The target was a response regulatory domain-containing protein from Ewingella americana, possibly a single domain of it: MLNIAMMDADTYIKYGLSVYFNSKGINVMAASNISDLTVNLRSNEIDVVVMELFSRDDDVFECIEFVRSFSSKWPRSKLVIYTQVANEDAVKLLISVTGQKEIVYKTDSMHELASCVFSPWKDSLTCFDMAH

The starting design was a 74-residue minibinder: SKRERKREKRRRIKKLIKKLENLPLPSSEKFKKRKEKLLEKLEESDEADEEIMFELMVIYLEIIEEQEKEKKKQ

Predicted structure:
Amino acid sequence: MLNIAMMDADTYIKYGLSVYFNSKGINVMAASNISDLTVNLRSNEIDVVVMELFSRDDDVFECIEFVRSFSSKWPRSKLVIYTQVANEDAVKLLISVTGQKEIVYKTDSMHELASCVFSPWKDSLTCFDMAH
Amino acid sequence: SKRERKREKRRRIKKLIKKLENLPLPSSEKFKKRKEKLLEKLEESDEADEEIMFELMVIYLEIIEEQEKEKKKQ
Repeated sequence: MLNIAMMDADTYIKYGLSVYFNSKGINVMAASNISDLTVNLRSNEIDVVVMELFSRDDDVFECIEFVRSFSSKWPRSKLVIYTQVANEDAVKLLISVTGQKEIVYKTDSMHELASCVFSPWKDSLTCFDMAH
Repeated sequence: SKRERKREKRRRIKKLIKKLENLPLPSSEKFKKRKEKLLEKLEESDEADEEIMFELMVIYLEIIEEQEKEKKKQ
């Protein structure tokens, strides 16, 4: 039904998200880096990707380029950033440069992450508009 | 091991240095100065901590933004 892929190098985050979504009957395909996440995206129909910006296995440049290209490469999927980065000016700049609006902080409640993951992704139709 | 972890952190720093050195810059001289300062921080560091990764994120995003503006002026 709902297929979630995630990327985070933190084992505790991957475990916690997997337990949470499994309790709701949702399976999570976890990856530790962008390369493994990309394999999961290519091999499966993924509805939502939950991704950290800072990964010890990937550099920040690769993460930003993945975010910038996500909507054009996987237009049927929604990207949600779930991040330790809480600097408001940096987040505004990220939104301005990439168009990525679905951002949840790790200091937020799990309810806020779940709300973002389960909300209708058609409200974020920006990826279809980028085709003109 | 402690030694292996330290060597791996240094390898990641060197990889970041190489990427930053090769990063195409917009025309503005402010980016050159910021790149040079970040390179100095990376060369002095045992690892790229959260603060350094944040600074790299910000400069990269600003570079992309400036390059998009330069493209629109053509």

The site combined a hydrophobic surface (target Phe54, Val60, Phe61, Ile64, Val85, Ala90, Leu93, Leu94 and Val97) with an acidic edge (target Asp57, Asp58, Asp59 and Glu62). The binder laid its third helix along the surface, while its first helix presented basic side chains to the edge.

All structures and binding effects described here were computed, not measured. Each round made substitutions in the best binder so far, called the reference, and compared the variant with it.

## Round 1: K19Y/E62M

Binder Lys19, in the first helix, lay against target Phe61 and formed salt bridges with target Asp59 and Glu62. Binder Glu62, in the third helix, touched target Leu93. On evaluation, K19Y/E62M was predicted to bind far more weakly than the starting design, which remained the reference.

Tyr19 kept only the contact with target Phe61, and Met62 barely reached target Leu93. Losing a positive charge beside the acidic edge may have hurt, but the pair left each substitution's share unknown.

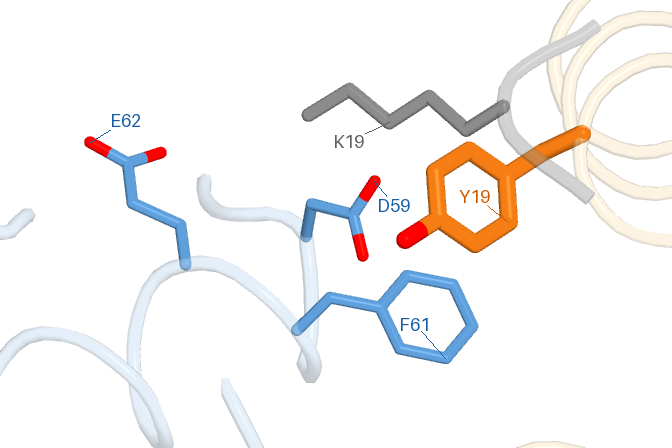
K19Y beside target Asp59, Phe61 and Glu62, with the old side chain in gray, the new one in orange and target residues in blue. Each close-up shows one of several predicted models, with close polar atoms joined by dashes; the text goes by what most predictions agree on, which may be fewer bonds.

## Round 2: E50A

Binder Glu50, early in the third helix, rested against target Phe54. The modelled E50A complex was about as tight as the reference, and the substitution was not kept.

Ala50 made no lasting contact with the target, suggesting that the glutamate had contributed little.

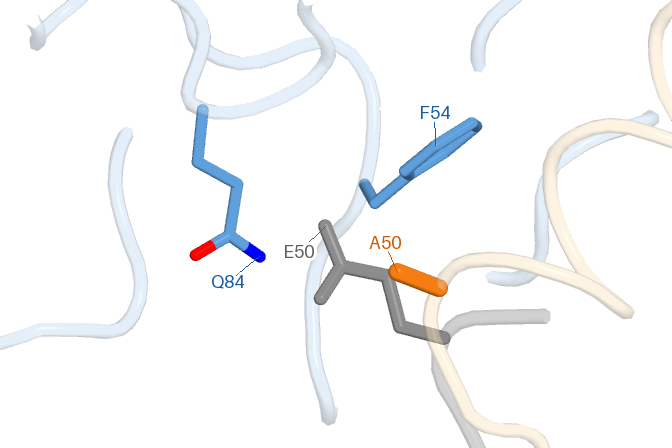
E50A with target Phe54 and Gln84.

## Round 3: L61Y/I64Y

Binder Leu61 sat among target Ile64, Leu93, Leu94 and Val97, while binder Ile64 met target Arg68 and Val97. With L61Y/I64Y in place, predicted binding was much worse, and the reference stood.

The variant could not be placed on the target with confidence. Tyrosines may have been too bulky and polar for this largely aliphatic patch, although either substitution could have been responsible.

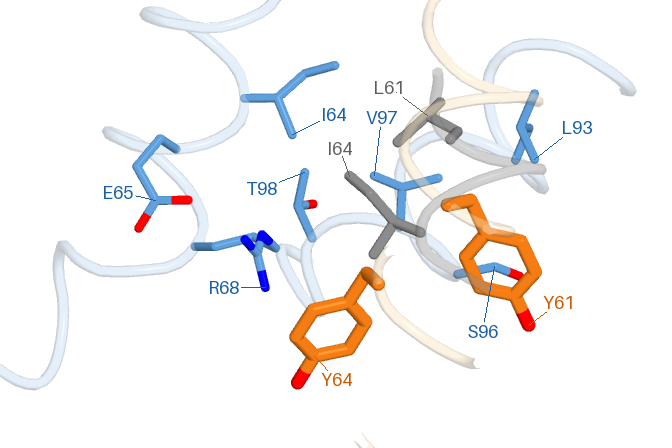
L61Y/I64Y with target Ile64, Glu65, Arg68, Leu93, Ser96, Val97 and Thr98.

## Round 4: E50Y

Binder Glu50, next to target Phe54, was replaced by tyrosine. This binder was predicted to bind more strongly and became the reference.

Tyr50 lay against both target Phe54 and Gln84. Its ring probably covered surface that neither glutamate nor alanine could use well. A position that tolerated truncation had thus still offered room for improvement.

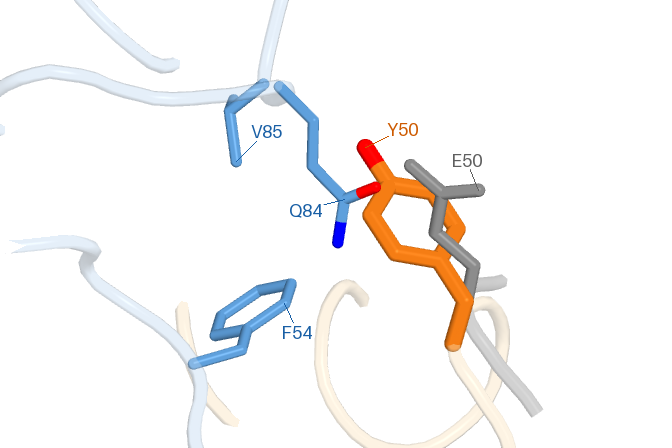
E50Y with target Phe54, Gln84 and Val85.

## Round 5: L23F

Binder Leu23, in the loop after the first helix, only grazed target Phe61. The L23F complex was computed to be less tight than the reference and was set aside.

Phe23 did settle against target Phe61, and binder Met57 reached target Val85. These added contacts did not explain the decline.

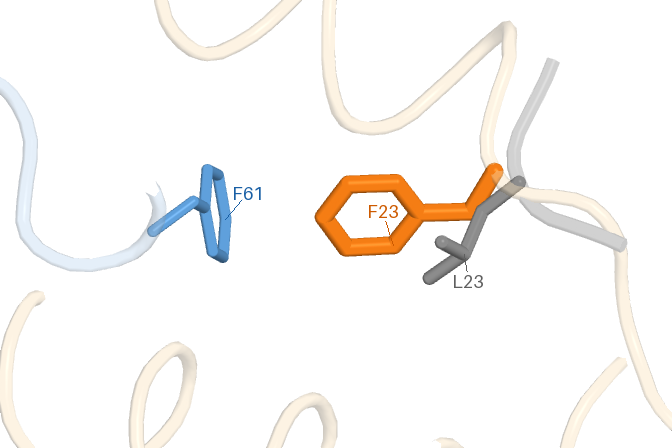
L23F with target Phe61.

## Round 6: F54D/L61D

Binder Phe54 covered target Phe54, Val85, Asn87 and Ala90, and binder Leu61 occupied the patch around target Leu93. Carrying F54D/L61D, the binder was expected to bind far worse, so neither substitution was kept.

No reliable binding arrangement emerged. Burying carboxylates against nonpolar surface strips them of water without compensation, a likely reason for the pair's effect.

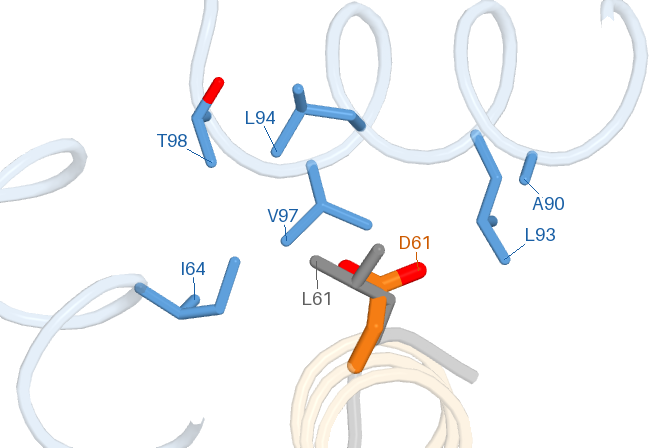
L61D, with the variant laid onto the reference pose, among target Ile64, Ala90, Leu93, Leu94, Val97 and Thr98.

## Round 7: M57I/Y60W

Binder Met57 contacted target Phe54, Val60 and Ile64. Binder Tyr60 lay along target Phe61 and Ile64 and hydrogen-bonded to target Glu65. Evaluation predicted much weaker binding for M57I/Y60W, leaving the reference unchanged.

The bound position was again uncertain. Isoleucine branches close to the backbone, and tryptophan is larger than tyrosine and lacks its hydroxyl, so either might have disturbed the fit.

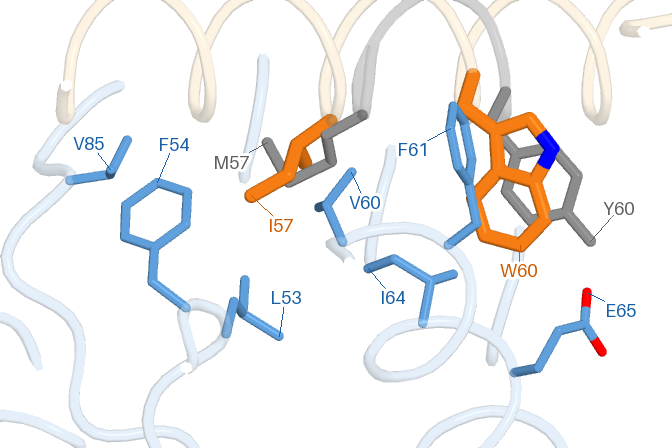
M57I/Y60W with target Leu53, Phe54, Val60, Phe61, Ile64, Glu65 and Val85.

## Round 8: M53E/E65R

In the third helix, binder Met53 touched target Phe54, Asp59 and Val60, while binder Glu65 brushed target Leu93, Ser96 and Val97. The M53E/E65R complex was predicted to be tighter, and this variant, still carrying Tyr50, became the reference.

Glu53 stayed against target Phe54 and hydrogen-bonded to the backbone of target Val60. Arg65 lay against target Leu93, while binder Phe54 lost touch with target Val85. The hydrogen bond, the arginine's long reach or both may have supplied the gain.

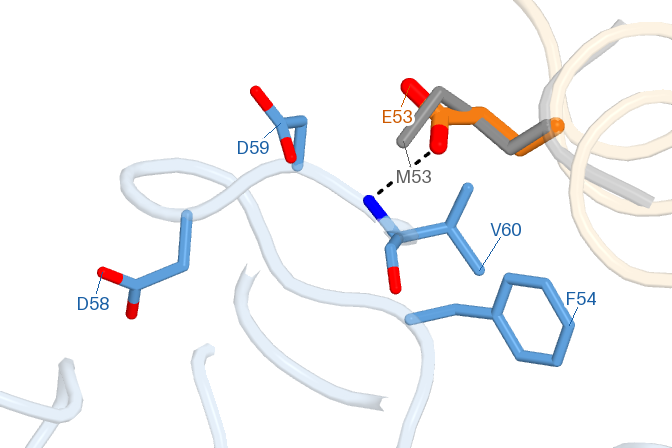
M53E with target Phe54, Asp58, Asp59 and Val60.

## Round 9: L23F/M57L

Binder Leu23 was at the fringe of target Phe61, and binder Met57 spanned target Phe54, Val60 and Ile64. With L23F/M57L in place, modelled binding was far worse, and the reference was retained.

Phe23 hardly touched the target, and Leu57 no longer reached target Phe54. The salt bridges that binder Lys15 made to target Asp59 and Glu62 in the reference also disappeared, hinting that the first helix had shifted.

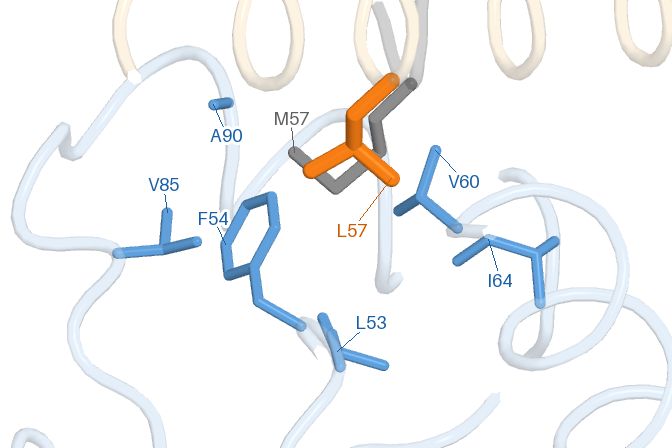
M57L with target Leu53, Phe54, Val60, Ile64, Val85 and Ala90.

## Round 10: L23F

Binder Leu23, still barely meeting target Phe61, was changed alone in the newer reference. This binder was predicted to bind more weakly and was dropped.

Phe23 found no stable contact. Binder Lys15 lost its salt bridges, and binder Arg5 approached the like-charged target Arg56. Since L23F had been unfavorable with or without ring contact, it may have acted through the binder's own packing.

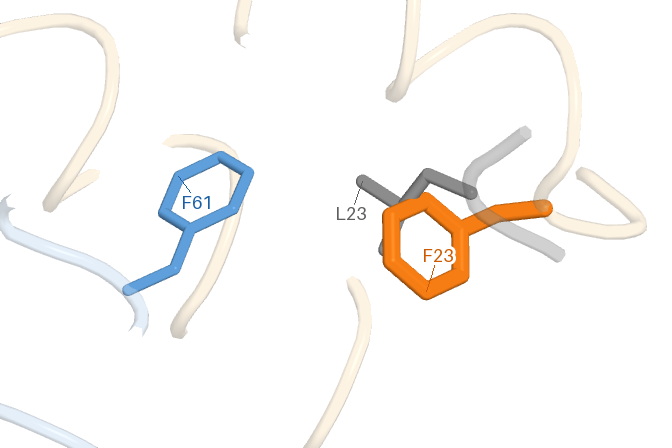
L23F with target Phe61.

## Round 11: E62M

Binder Glu62, resting on target Leu93, was now replaced on its own. The E62M complex was computed to be far less tight, so glutamate stayed.

Met62 scarcely touched target Leu93. The binder also lost its Lys15 salt bridges and the hydrogen bond from its Glu53. This substitution alone might therefore have accounted for round 1, leaving the effect of K19Y unresolved.

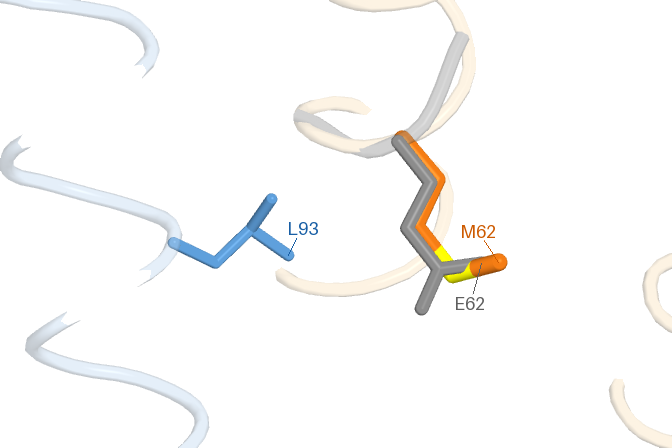
E62M with target Leu93.

## Round 12: F54L/M57L

Binder Phe54 lay on target Asn87 and Ala90, a helical turn from binder Met57 and its contacts with target Phe54, Val60 and Ile64. With both changed to leucine, the binder was expected to bind much worse, and the reference held.

Leu54 lost target Ala90, and Leu57 lost target Phe54. The shorter side chains probably filled the interface less completely.

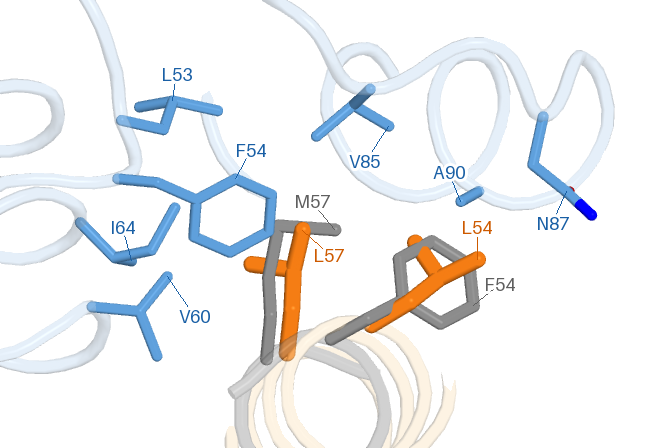
F54L/M57L with target Leu53, Phe54, Val60, Ile64, Val85, Asn87 and Ala90.

## Round 13: Y50D

Binder Tyr50 covered target Phe54 and Gln84. Evaluation of Y50D predicted weaker binding, and tyrosine was retained.

Asp50 made no persistent contact, and binder Glu53 lost its backbone hydrogen bond. The result supported the inference that the ring supplied useful packing.

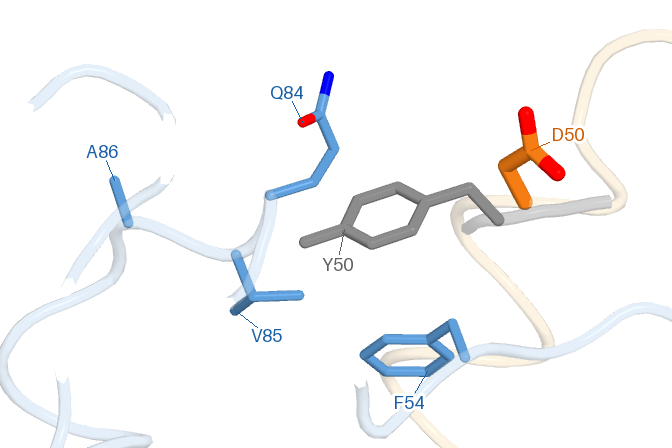
Y50D with target Phe54, Gln84, Val85 and Ala86.

## Round 14: K37A/M57L

Binder Lys37, in the second helix, had no regular contact with the target, whereas binder Met57 sat on target Phe54, Val60 and Ile64. The modelled K37A/M57L complex was much less tight than the reference and was discarded.

Ala37 also stayed clear of the target. Leu57 again missed target Phe54, and binder Lys15 lost its salt bridges. Suspicion fell on M57L, the substitution shared with rounds 9 and 12.

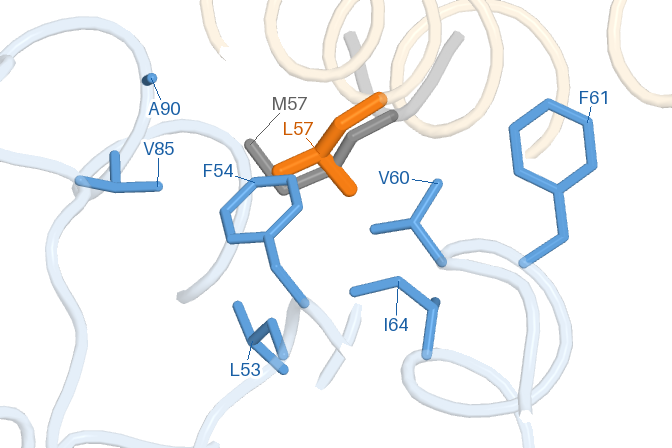
M57L with target Leu53, Phe54, Val60, Phe61, Ile64, Val85 and Ala90.

## Round 15: K37A/E62L

Binder Lys37 lay outside the interface, and binder Glu62 touched target Leu93. With K37A/E62L in place, predicted binding was far worse, so the reference was unchanged.

Ala37 made no contact and Leu62 kept target Leu93, yet binder Lys15 lost its salt bridges. Local contacts did not explain the result, and K37A was not tested alone. Taken with E62M, it suggested that the glutamate offered something beyond packing, perhaps a charge that stabilized the lysine-rich binder.

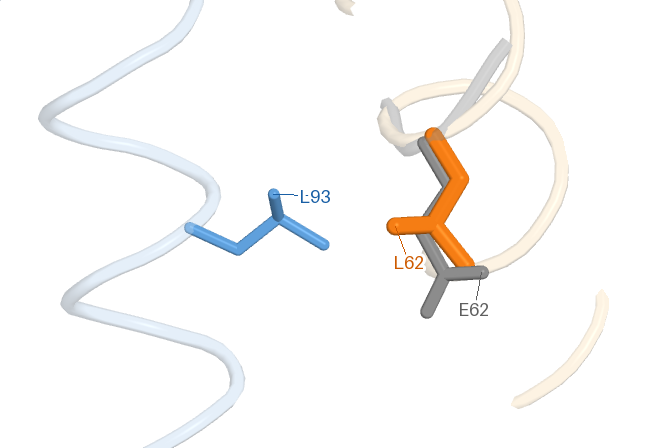
E62L with target Leu93.

## Round 16: F54L

Binder Phe54, over target Asn87 and Ala90, was changed alone. This binder was predicted to bind far more weakly and was not carried forward.

Leu54 touched target Val85 and Asn87 but not Ala90, and binder Lys15 again lost its salt bridges. Hydrophobicity alone seemed insufficient at this position, where the broad, flat ring probably fitted better.

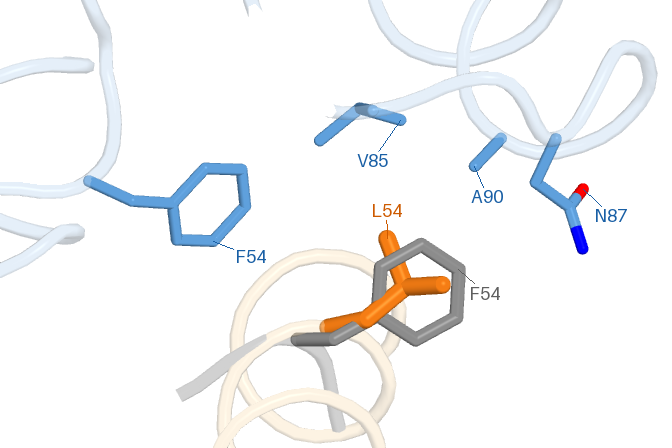
F54L with target Phe54, Val85, Asn87 and Ala90.

## Round 17: L23F/F54L

This round paired substitutions at binder Leu23, near target Phe61, and binder Phe54, on target Asn87 and Ala90. The L23F/F54L complex was computed to be less tight, and the reference stood.

Phe23 met target Phe61, Leu54 met target Phe54 and Asn87, and binder Tyr50 hydrogen-bonded to the backbone of target Ala86. These contacts may have softened the loss, which was smaller than for F54L alone. The two effects did not simply add.

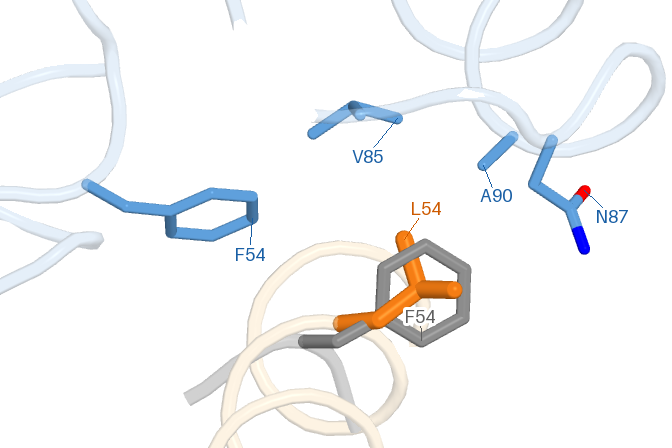
F54L, from the double variant, with target Phe54, Val85, Asn87 and Ala90.

## Round 18: M57L

Binder Met57, against target Phe54, Val60 and Ile64, was now tested in isolation. With M57L in place, the binder was expected to bind much worse, so methionine stayed.

Leu57 kept the same partners this time, so losing target Phe54 could not be the whole explanation. Binder Lys15 lost its salt bridges, as in every M57L variant. Flexible, unbranched methionine may have let the helices seat in a way that branched side chains did not.

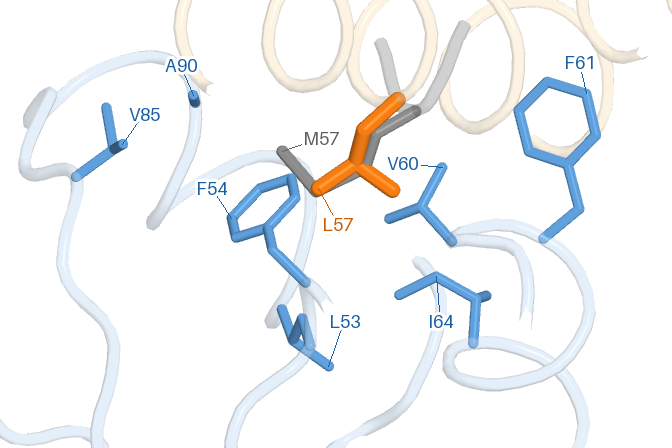
M57L with target Leu53, Phe54, Val60, Phe61, Ile64, Val85 and Ala90.

## Round 19: Y50E

Binder Tyr50, on target Phe54 and Gln84, was returned to the original glutamate. Evaluation predicted far weaker binding, and the reference was kept.

Glu50 held no contact, and the binder lost its Lys15 salt bridges and the hydrogen bond from its Arg12 to the backbone of target Asp58. Removing the ring probably cost packing, although the contacts did not clearly explain why glutamate fared worse than aspartate.

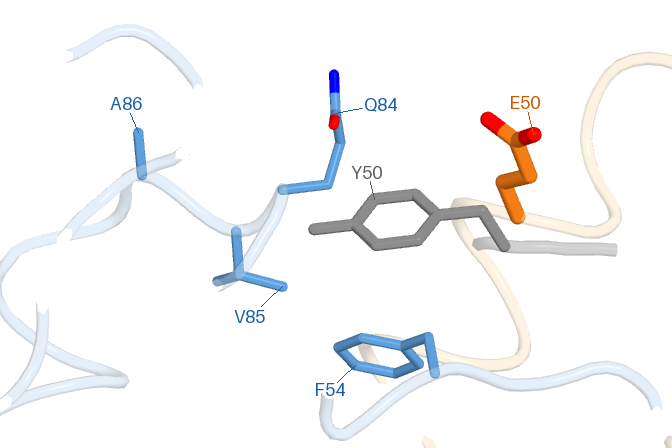
Y50E with target Phe54, Gln84, Val85 and Ala86.

## The final design

The best design was the round 8 variant, E50Y/M53E/E65R, which had a confidently modelled interface and was predicted to bind far better than the starting design.

Its sequence was: SKRERKREKRRRIKKLIKKLENLPLPSSEKFKKRKEKLLEKLEESDEADYEIEFELMVIYLEIIREQEKEKKKQ

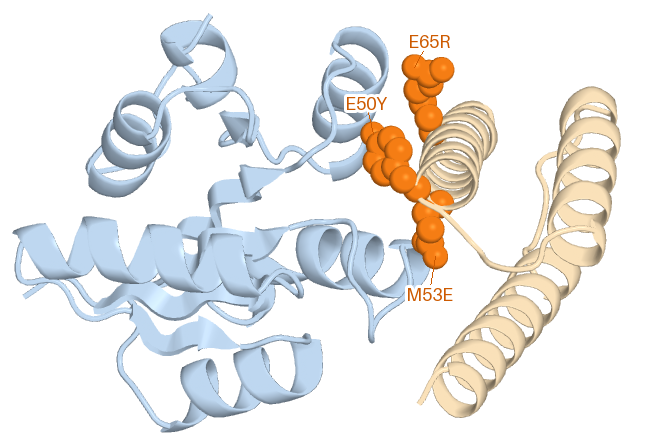
The final complex, with the target in pale blue, the binder in pale orange and the side chains that differ from the start as orange spheres.

## What the predictions favored

The third helix carried the hydrophobic interface. The predictions favored an aromatic tyrosine at binder position 50 against target Phe54 and Gln84, phenylalanine at 54 over target Asn87 and Ala90, and methionine at 57 against target Phe54, Val60 and Ile64. Binder Tyr60, hydrogen-bonded to target Glu65, and the aliphatic binder Leu61 and Ile64, near target Val97, completed this face, although they were changed only in paired substitutions.

Around it, the predictions favored polar side chains. Binder Glu53 and Arg65 helped as a pair, and binder Glu62 was preferred to methionine and probably leucine. In the first helix, binder Arg12 hydrogen-bonded to the target backbone at Ser55, Arg56 and Asp58, while binder Lys15 and Lys19 paired with target Asp59 and Glu62. Loss of the Lys15 salt bridges accompanied many unfavorable variants, though it was not shown to be the cause.

The predictions argued against leucine at binder positions 54 and 57, acids at 50, phenylalanine at 23, and paired bulky or acidic replacements in the hydrophobic center. They favored a close fit in shape over simply adding hydrophobic side chains.